Researcher: The target is a putative glutaredoxin from Stutzerimonas stutzeri: MTFVVYGTAACANCKALVSMAKARGIEPVYHLIDSDPALYDQFRELADLNFGLGATVQLPFVVVTGKDVSSVHTGIQGGMEALKFYQSIKE

The starting antibody Fv is: VH: EVQLLESGGGLVQPGGSLRLTCATSGFKISLHAMSWVRQAPGKGLEWVSSYGQMDSNTYYADSVKGRFTISRDNSKSTLSLHMNSLRAEDSALYFCAKASPEVPSHPIFGSWGQGTLVTVSS VL: DIQMTQSPSTLSASVGDRVTITCRASQSISRLLAWYQQKPGKAPKLLIYTASRLESGVPSRFSGSGSGTEFTLTISSLQPDDFATYYCQHLGKNTVTFGQGTKVEIK

Predicted starting complex, target first:
């Protein structure tokens, strides 16, 4: 079960979400898409798949994955919904 | 294993009501988008309604808006379709479907029930 | 609203044939398209999602391609189990639209 956050060095909301996840005992995977072209490509493929080719999406971009379930969330409000989704898988 | 079993179909007069139920097992119903899709005899597939992950939203085809209501009972693991003001064109085999996890933001119908038949006789 | 039009409506073919079915969207839908197989008296079965990705357990003779407005489902060598009706589906955000279906019959 994974909680993956795609963000940038300057993204305050991305950092806030990572802190909120850690406070809940989650170990998030934080990917900086502005510093690693491979992570940007990974993020872009997921965003294209879920929102359409070339779609603009808000950061943080969050993917929650469990056994036979997944969810995708955008923006800080989406990140908070991702925390709820993660907890619901765990329960 | 994922199982979906529809019930509640039958013969009804125009203007009447029915409640369809989809009993599910093998997954936590609240974590998946759930849908109703129908097929009139000898015709193609028509999407009817969807219930989003974690109570996020409900969606309806224009042809059923205001007449049909989708609902989900997480404790009983059931999806329901309450159908009012039924018309002859609502006659169809009604399938319950569970979304596949590969594109969670859009319903892809990965698992299907066998359907329950609704006949609206004029 | 997006209209999905399949061609042909009916296709006669023999075992071993290469079969191609086309789905056309009334406006660009990127790669947001799925393909289903349905046999008489049975529920549909998901074959392909996002235009080209094969669902788990689906034989590799099935493939999908396309983007924008024109999409194809190809069966590289038709098998007896493949005589069925095939539907394309637009993966809409608020609505879902199916094509009218393509029946693949034995010649």
């Amino acid at each position: 079960m994974t909680f993956v956050v795609y963000g940038t060095a300057a993204c305050a909301n991305c950092k806030a979400l990572v802190s909120m996840a850690k406070a809940r005992g989650i170990e998030p995977v934080y990917h900086l898409i502005d510093s690693d072209p491979a992570l940007y490509d990974q993020f872009r493929e997921l965003a294209d798949l879920n929102f359409g080719l070339g779609a603009t999406v808000q950061l943080p971009f969050v993917v929650v994955t469990g056994k036979d379930v997944s969810s995708v969330h955008t923006g800080i409000q989406g990140g908070m919904e991702a925390l709820k989704f993660y907890q619901s898988i765990k329960e | 294993e994922v199982q979906l079993l529809e019930s509640g179909g039958g013969l009804v007069q125009p203007g009447g009501s029915l409640r369809l139920t989809c009993a599910t097992s093998g997954f936590k119903i609240s974590l998946h988008a759930m849908s109703w899709v129908r097929q009139a005899p000898g015709k193609g597939l028509e999407w009817v309604s969807s219930y989003g992950q974690m109570d996020s939203n409900t969606y309806y085809a224009d042809s059923v808006k205001g007449r049909f209501t989708i609902s989900r009972d997480n404790s009983k693991s059931t999806l329901s379709l309450h159908m009012n003001s039924l018309r002859a064109e609502d006659s169809a085999l009604y399938f319950c479907a569970k979304a596949s996890p590969e594109v969670p933001s859009h319903p892809i119908f990965g698992s299907w029930g066998q359907g329950t038949l609704v006949t609206v006789s004029s | 609203d997006i209209q999905m039009t399949q061609s042909p409506s009916t296709l006669s073919a023999s075992v071993g044939d290469r079969v191609t079915i086309t789905c056309r969207a009334s406006q660009s839908i990127s790669r947001l398209l799925a393909w289903y197989q349905q046999k008489p008296g049975k529920a549909p079965k998901l074959l392909i999602y996002t235009a080209s990705r094969l669902e788990s357990g689906v034989p590799s003779r099935f493939s999908g391609s396309g983007s924008g407005t024109e999409f194809t489902l190809t069966i590289s060598s038709l098998q007896p189990d493949d005589f069925a009706t095939y539907y394309c589906q637009h993966l809409g955000k608020n609505t879902v639209t199916f094509g009218q279906g393509t029946k693949v019959e034995i010649k």

Where does it sit?

Modeller: Across a helix and loop spanning E45 to L53, a loop and strand from D68 to H73, and a helical face bearing F85, S88 and I89. Binder residues are marked HC or LC for heavy or light chain, numbered sequentially along each; unmarked residues are the target's. Every structure and binding outcome here is computed, and none is measured.

Researcher: The first variant combines HC S105T and HC I108L. HC S105 hydrogen-bonds to N50's backbone and side chain, while HC I108 has no lasting contact. Beneficial, detrimental or neutral?

Modeller: Predicted beneficial, so it becomes the reference, the design that further swaps build on. HC T105 keeps both bonds and also nestles against N50, F51 and V72. Its extra methyl plausibly fills a nonpolar gap, though neither swap is tested alone.

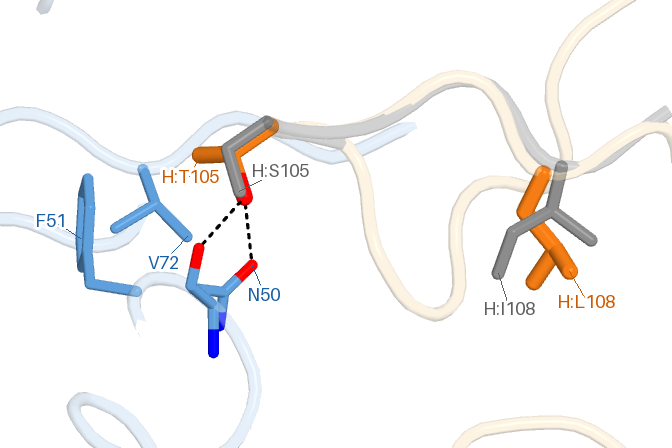
HC S105T and HC I108L with N50, F51 and V72; old side chains are gray, new ones orange and target residues blue. Dashes in these pictures mark polar contacts in a single prediction; the discussion ignores those that don't recur across predictions.

Researcher: Next come HC P101S, HC E102D, HC T105E and LC S30N. Besides the threonine's contacts, HC P101 touches D68, V69 and S70, HC E102 grazes L49, and LC S30 meets G52 and L53. Which way does binding move?

Modeller: Sharply downward in the prediction. HC E105 loses V72 and the N50 hydrogen bonds, HC S101 loses D68, and LC N30 retains only packing against L53. A carboxylate may suit the F51 patch poorly, but the causes are entangled.

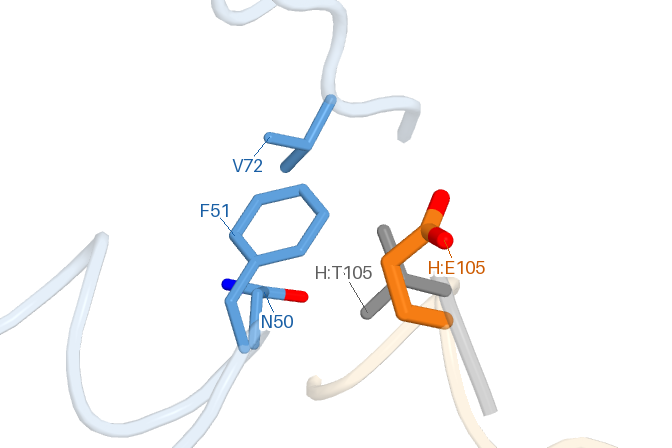
HC T105E with N50, F51 and V72.

Researcher: Do HC S100D, HC E102K, HC T105S and HC H106R make the reference stick better? HC S100 has no regular partner, HC E102 skims L49, and HC T105 and HC H106 both hold N50.

Modeller: No, predicted binding is much worse. HC R106 keeps N50, but HC S105 only bonds to V72's backbone, and the salt bridge from LC R53 to E45 disappears. Losing the threonine's contacts probably contributes, as may the rearranged loop charges.

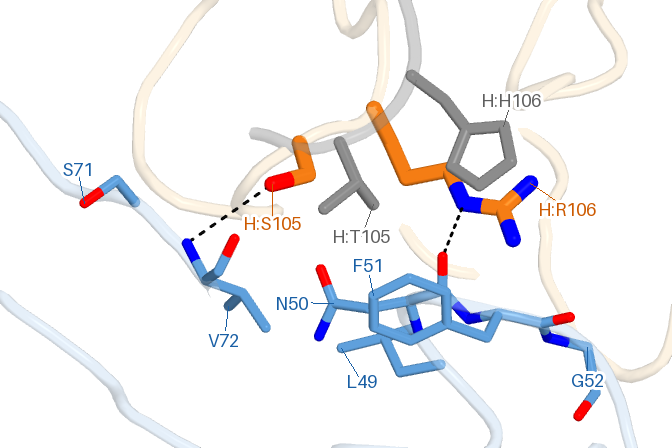
HC T105S and HC H106R with L49, N50, F51 and V72.

Researcher: Take HC K28R, HC L31F, HC T105S and LC S30A. HC K28 bonds to S88 and E91, and HC L31 rests on V69, F85, S88 and I89; the other two hold N50 and L53. Does this strengthen or weaken binding?

Modeller: It is predicted to weaken it greatly. HC F31 keeps the leucine's partners, but HC R28 merely brushes S88, and HC S105 and LC A30 make no hydrogen bonds to the target. Those polar losses may outweigh new LC packing on L49 and F51.

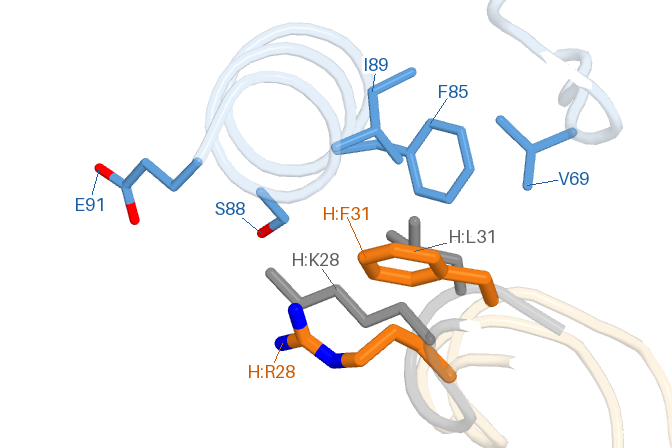
HC L31F and HC K28R with V69, F85, S88, I89 and E91.

Researcher: Do HC L31T, HC P101K, HC T105N and LC R53K reduce affinity? The original residues meet the F85 patch, D68 to S70, the N50 region and E45, respectively.

Modeller: Yes, computed affinity falls steeply. HC K101 adds K67 and LC K53 preserves the salt bridge, but HC T31 loses V69 and F85, while HC N105 leaves N50 and F51. Thinner hydrophobic coverage is a likely cost.

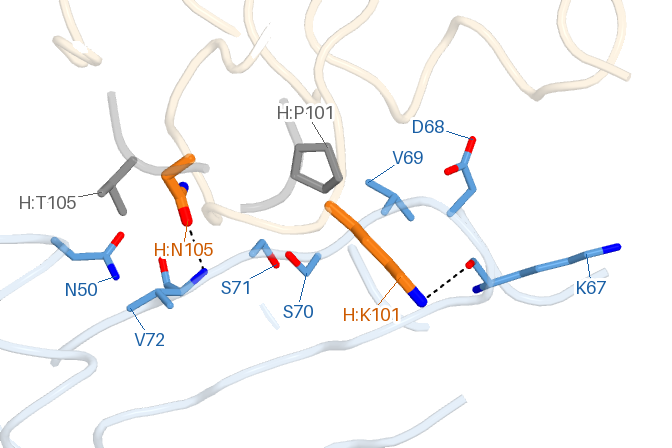
HC P101K and HC T105N with N50 and K67 through V72.

Researcher: Now HC L31W, HC M54F and HC H106R. The leucine covers the F85 patch, the methionine lies against K84, F85 and S88, and the histidine holds N50. Is binding more or less avid?

Modeller: Far less avid, as modelled. HC W31 keeps the same partners, while HC F54 settles on S71, H73 and F85. HC R106 keeps its bond to N50 but stops packing there, HC K28 loses its S88 bond, and HC T105 loses V72. The added bulk may disturb the overall fit.

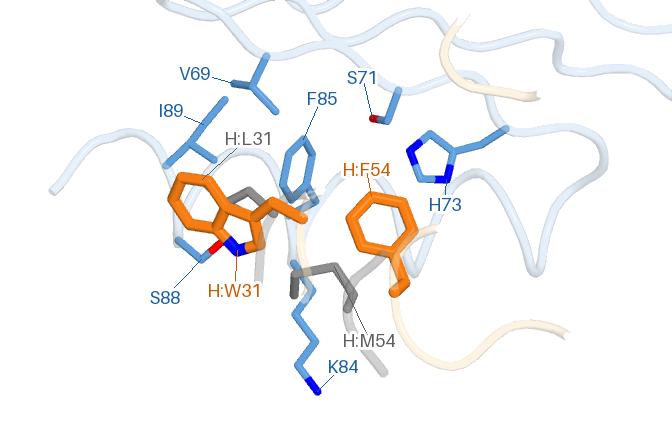
HC L31W and HC M54F with V69, S71, H73, F85 and S88.

Researcher: How would you label just HC L31W and HC M54F, replacing the same two residues around F85?

Modeller: Detrimental in the prediction, though less so, which suggests HC H106R adds a cost alongside them. Both rings reach F85, but HC T105 loses F51 and V72, and HC K28 again loses its S88 bond. Accommodating the rings seems to compromise contacts elsewhere.

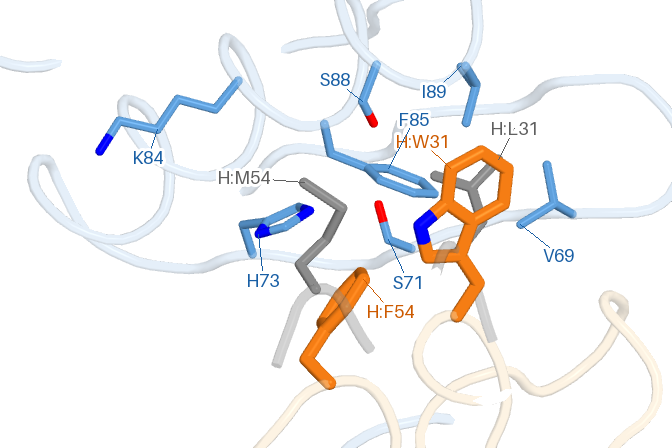
HC L31W and HC M54F with S71, K84, F85, S88 and I89.

Researcher: In which direction do HC L31W, HC M54F and HC P107A push binding? The leucine and methionine share F85, and the proline makes no sustained contact.

Modeller: Upward, by prediction, and this becomes the reference. HC A107 has no steady partner either, but the antibody shifts. Both rings meet F85, HC Q53 gains S71, and HC P104 gains L46 and a backbone hydrogen bond to N50, while HC T105 and HC K28 lose their hydrogen bonds. Only HC P107A separates this from the previous variant, so it makes the difference in this background, perhaps by freeing the loop to accommodate the rings.

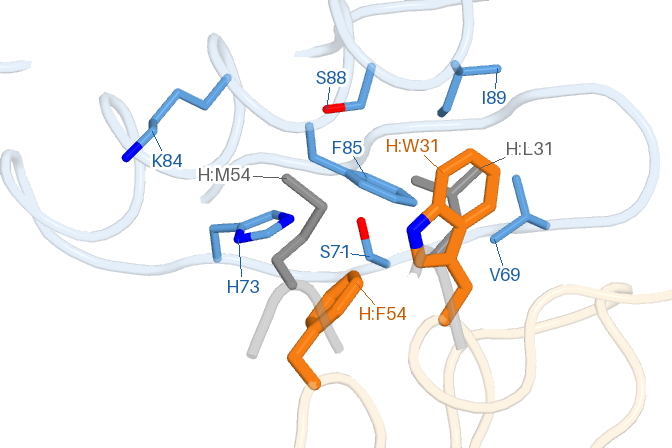
HC L31W and HC M54F with V69, S71, F85, S88 and I89.

Researcher: Do HC W31I, HC P101Q, LC R31Y and LC T50F improve adhesion? HC W31 covers F85, S88 and I89, HC P101 lies along D68 to S70, LC R31 pairs with E45, and LC T50 skims E45 and L49.

Modeller: No, predicted binding is far worse. No reliable arrangement of the complex emerges, so contacts cannot explain it. Removing both a large ring and a salt bridge is one possible cause.

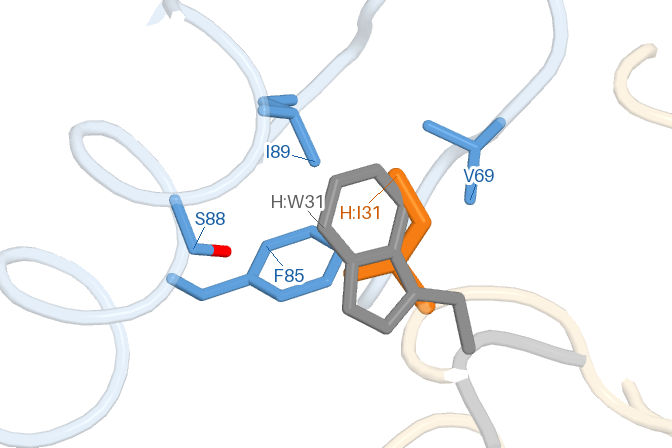
HC W31I with V69, F85, S88 and I89.

Researcher: Consider HC A33G, HC E102A, LC S28Y and LC R53N. LC S28 grazes L53, and the others have no stable contact in this reference. Stronger or weaker?

Modeller: Predicted stronger, and all four carry forward. LC Y28 now lies against L53, while the others still lack partners. An aromatic ring covering that leucine is a plausible gain, although indirect effects of the other swaps remain possible.

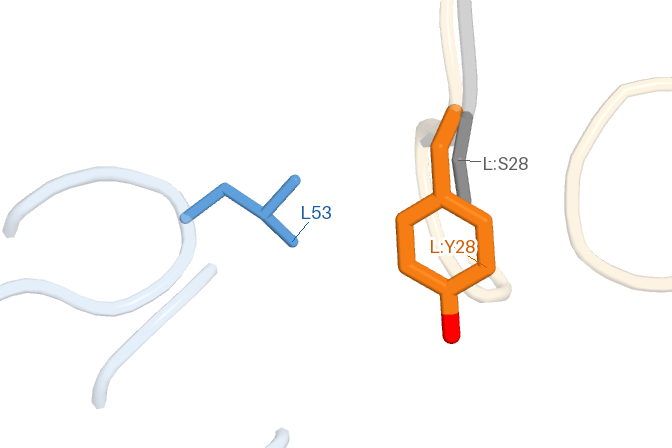
LC S28Y with L53.

Researcher: Is affinity reduced by LC Y28H, LC I29L and LC L32M? The tyrosine covers L53, the isoleucine brushes it, and LC L32 meets D48 and L49.

Modeller: Yes, modelled affinity decreases. LC H28 only skims L53, LC L29 has no persistent contact, and LC M32 keeps L49 but drops D48. This edge of the interface probably fits more loosely.

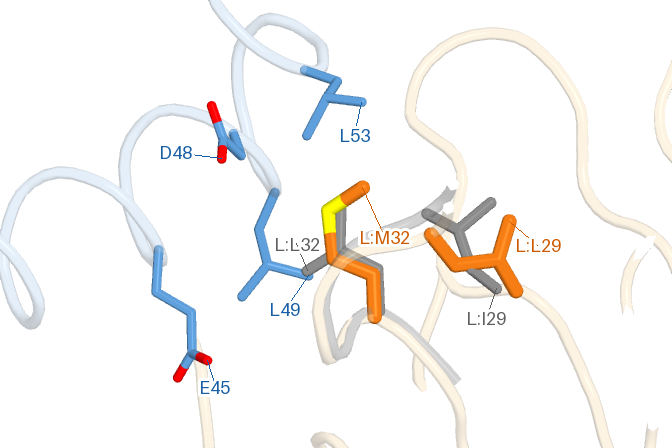
LC L32M and LC I29L with E45, D48, L49 and L53.

Researcher: HC V103 and LC L91 both press against L49. After HC V103T and LC L91F, does the antibody bind more or less avidly?

Modeller: Less avidly, the prediction suggests. Both replacements still touch L49, so the contacts leave this unexplained. A hydroxyl beside that leucine or a crowding ring could be responsible.

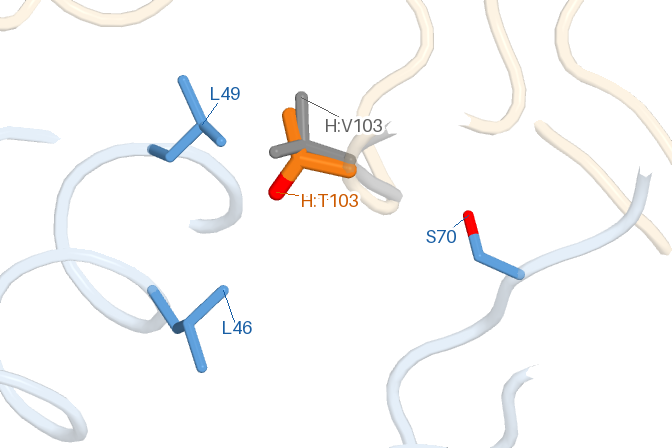
HC V103T with L46, L49 and S70.

Researcher: Which label fits HC Q53L, HC F54N and HC P101F? The glutamine bonds to S70's backbone and touches S71, HC F54 covers S71, H73 and F85, and the proline meets D68 to S70.

Modeller: Strongly detrimental, as computed. HC L53 cannot make that side-chain hydrogen bond, and HC N54 trades the ring's packing for a bond to V72's backbone. HC F101 retains its contacts, so the first two swaps look the likelier causes.

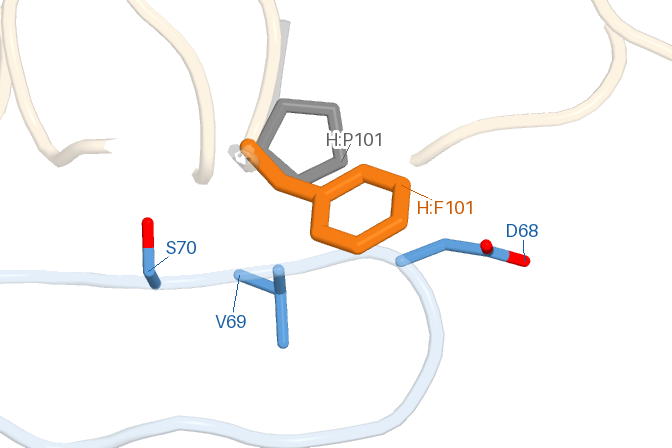
HC P101F with D68, V69 and S70.

Researcher: Where do HC W31Y, LC Y28S and LC N53R send binding? The tryptophan now spans V69, F85, S88 and I89, LC Y28 covers L53, and LC N53 has no steady partner.

Modeller: Downward, in the prediction. HC Y31 hydrogen-bonds to S88 but loses V69, LC S28 scarcely reaches L53, and HC F54 loses H73. LC R53 forms no salt bridge. Reduced packing at both ends of the site is the likely cost.

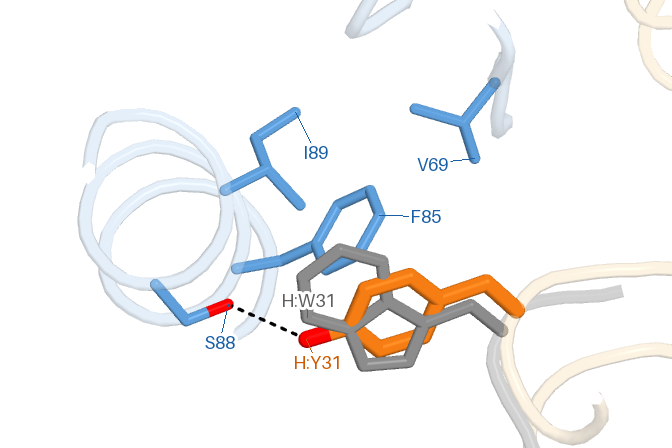
HC W31Y with V69, F85, S88 and I89.

Researcher: Does it stick better with HC W31Y, HC T105S and HC A107R? The tryptophan covers that same patch, HC T105 now rests on L49, and HC A107 lacks a lasting contact.

Modeller: No, binding is expected to worsen. HC Y31 again gains the S88 bond and loses V69, HC S105 only brushes L49 and N50, and HC R107 finds no partner. HC V103 gains a backbone bond to S70, while LC K93 leaves N50. The new hydrogen bonds apparently do not repay the lost packing.

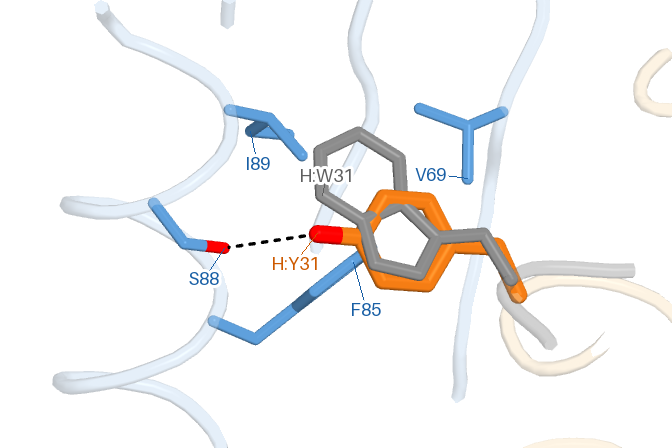
HC W31Y with V69, F85, S88 and I89.

Researcher: Which design comes out best overall?

Modeller: The one carrying HC L31W, HC A33G, HC M54F, HC E102A, HC S105T, HC P107A, HC I108L, LC S28Y and LC R53N. It has a confidently modelled interface and is predicted to bind far better than the start. Its sequence is: VH: EVQLLESGGGLVQPGGSLRLTCATSGFKISWHGMSWVRQAPGKGLEWVSSYGQFDSNTYYADSVKGRFTISRDNSKSTLSLHMNSLRAEDSALYFCAKASPAVPTHALFGSWGQGTLVTVSS VL: DIQMTQSPSTLSASVGDRVTITCRASQYISRLLAWYQQKPGKAPKLLIYTASNLESGVPSRFSGSGSGTEFTLTISSLQPDDFATYYCQHLGKNTVTFGQGTKVEIK

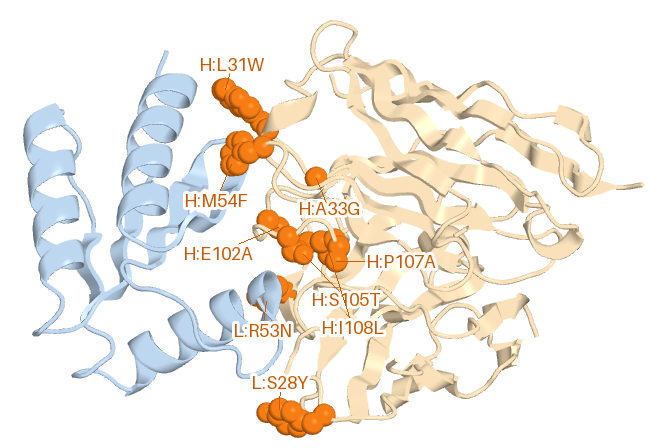
The final complex, with the target pale blue, the binder pale orange and side chains that differ from the start as orange spheres.

Researcher: What does this target want from a binder?

Modeller: The predictions favor broad nonpolar coverage with a few polar anchors. Aromatics cover the ends: HC W31 on V69, F85, S88 and I89, HC F54 on S71, H73 and F85, and LC Y28 on L53. The HC pair comes out ahead only with alanine replacing HC P107, so loop shape appears to matter too.

Between them, L49 is surrounded by the modestly sized HC V103, HC T105, LC L32 and LC L91. HC Q53 and the backbone of HC P101 hydrogen-bond to S70, the backbone of HC P104 bonds to N50, and positively charged LC R31 pairs with E45.

The predictions disfavor variants that shrink those aromatics, replace HC T105 with serine, asparagine or glutamate, put arginine at HC 106, or remove the polar anchors. Most of that evidence comes from combined swaps, so the preference at any single position remains an inference.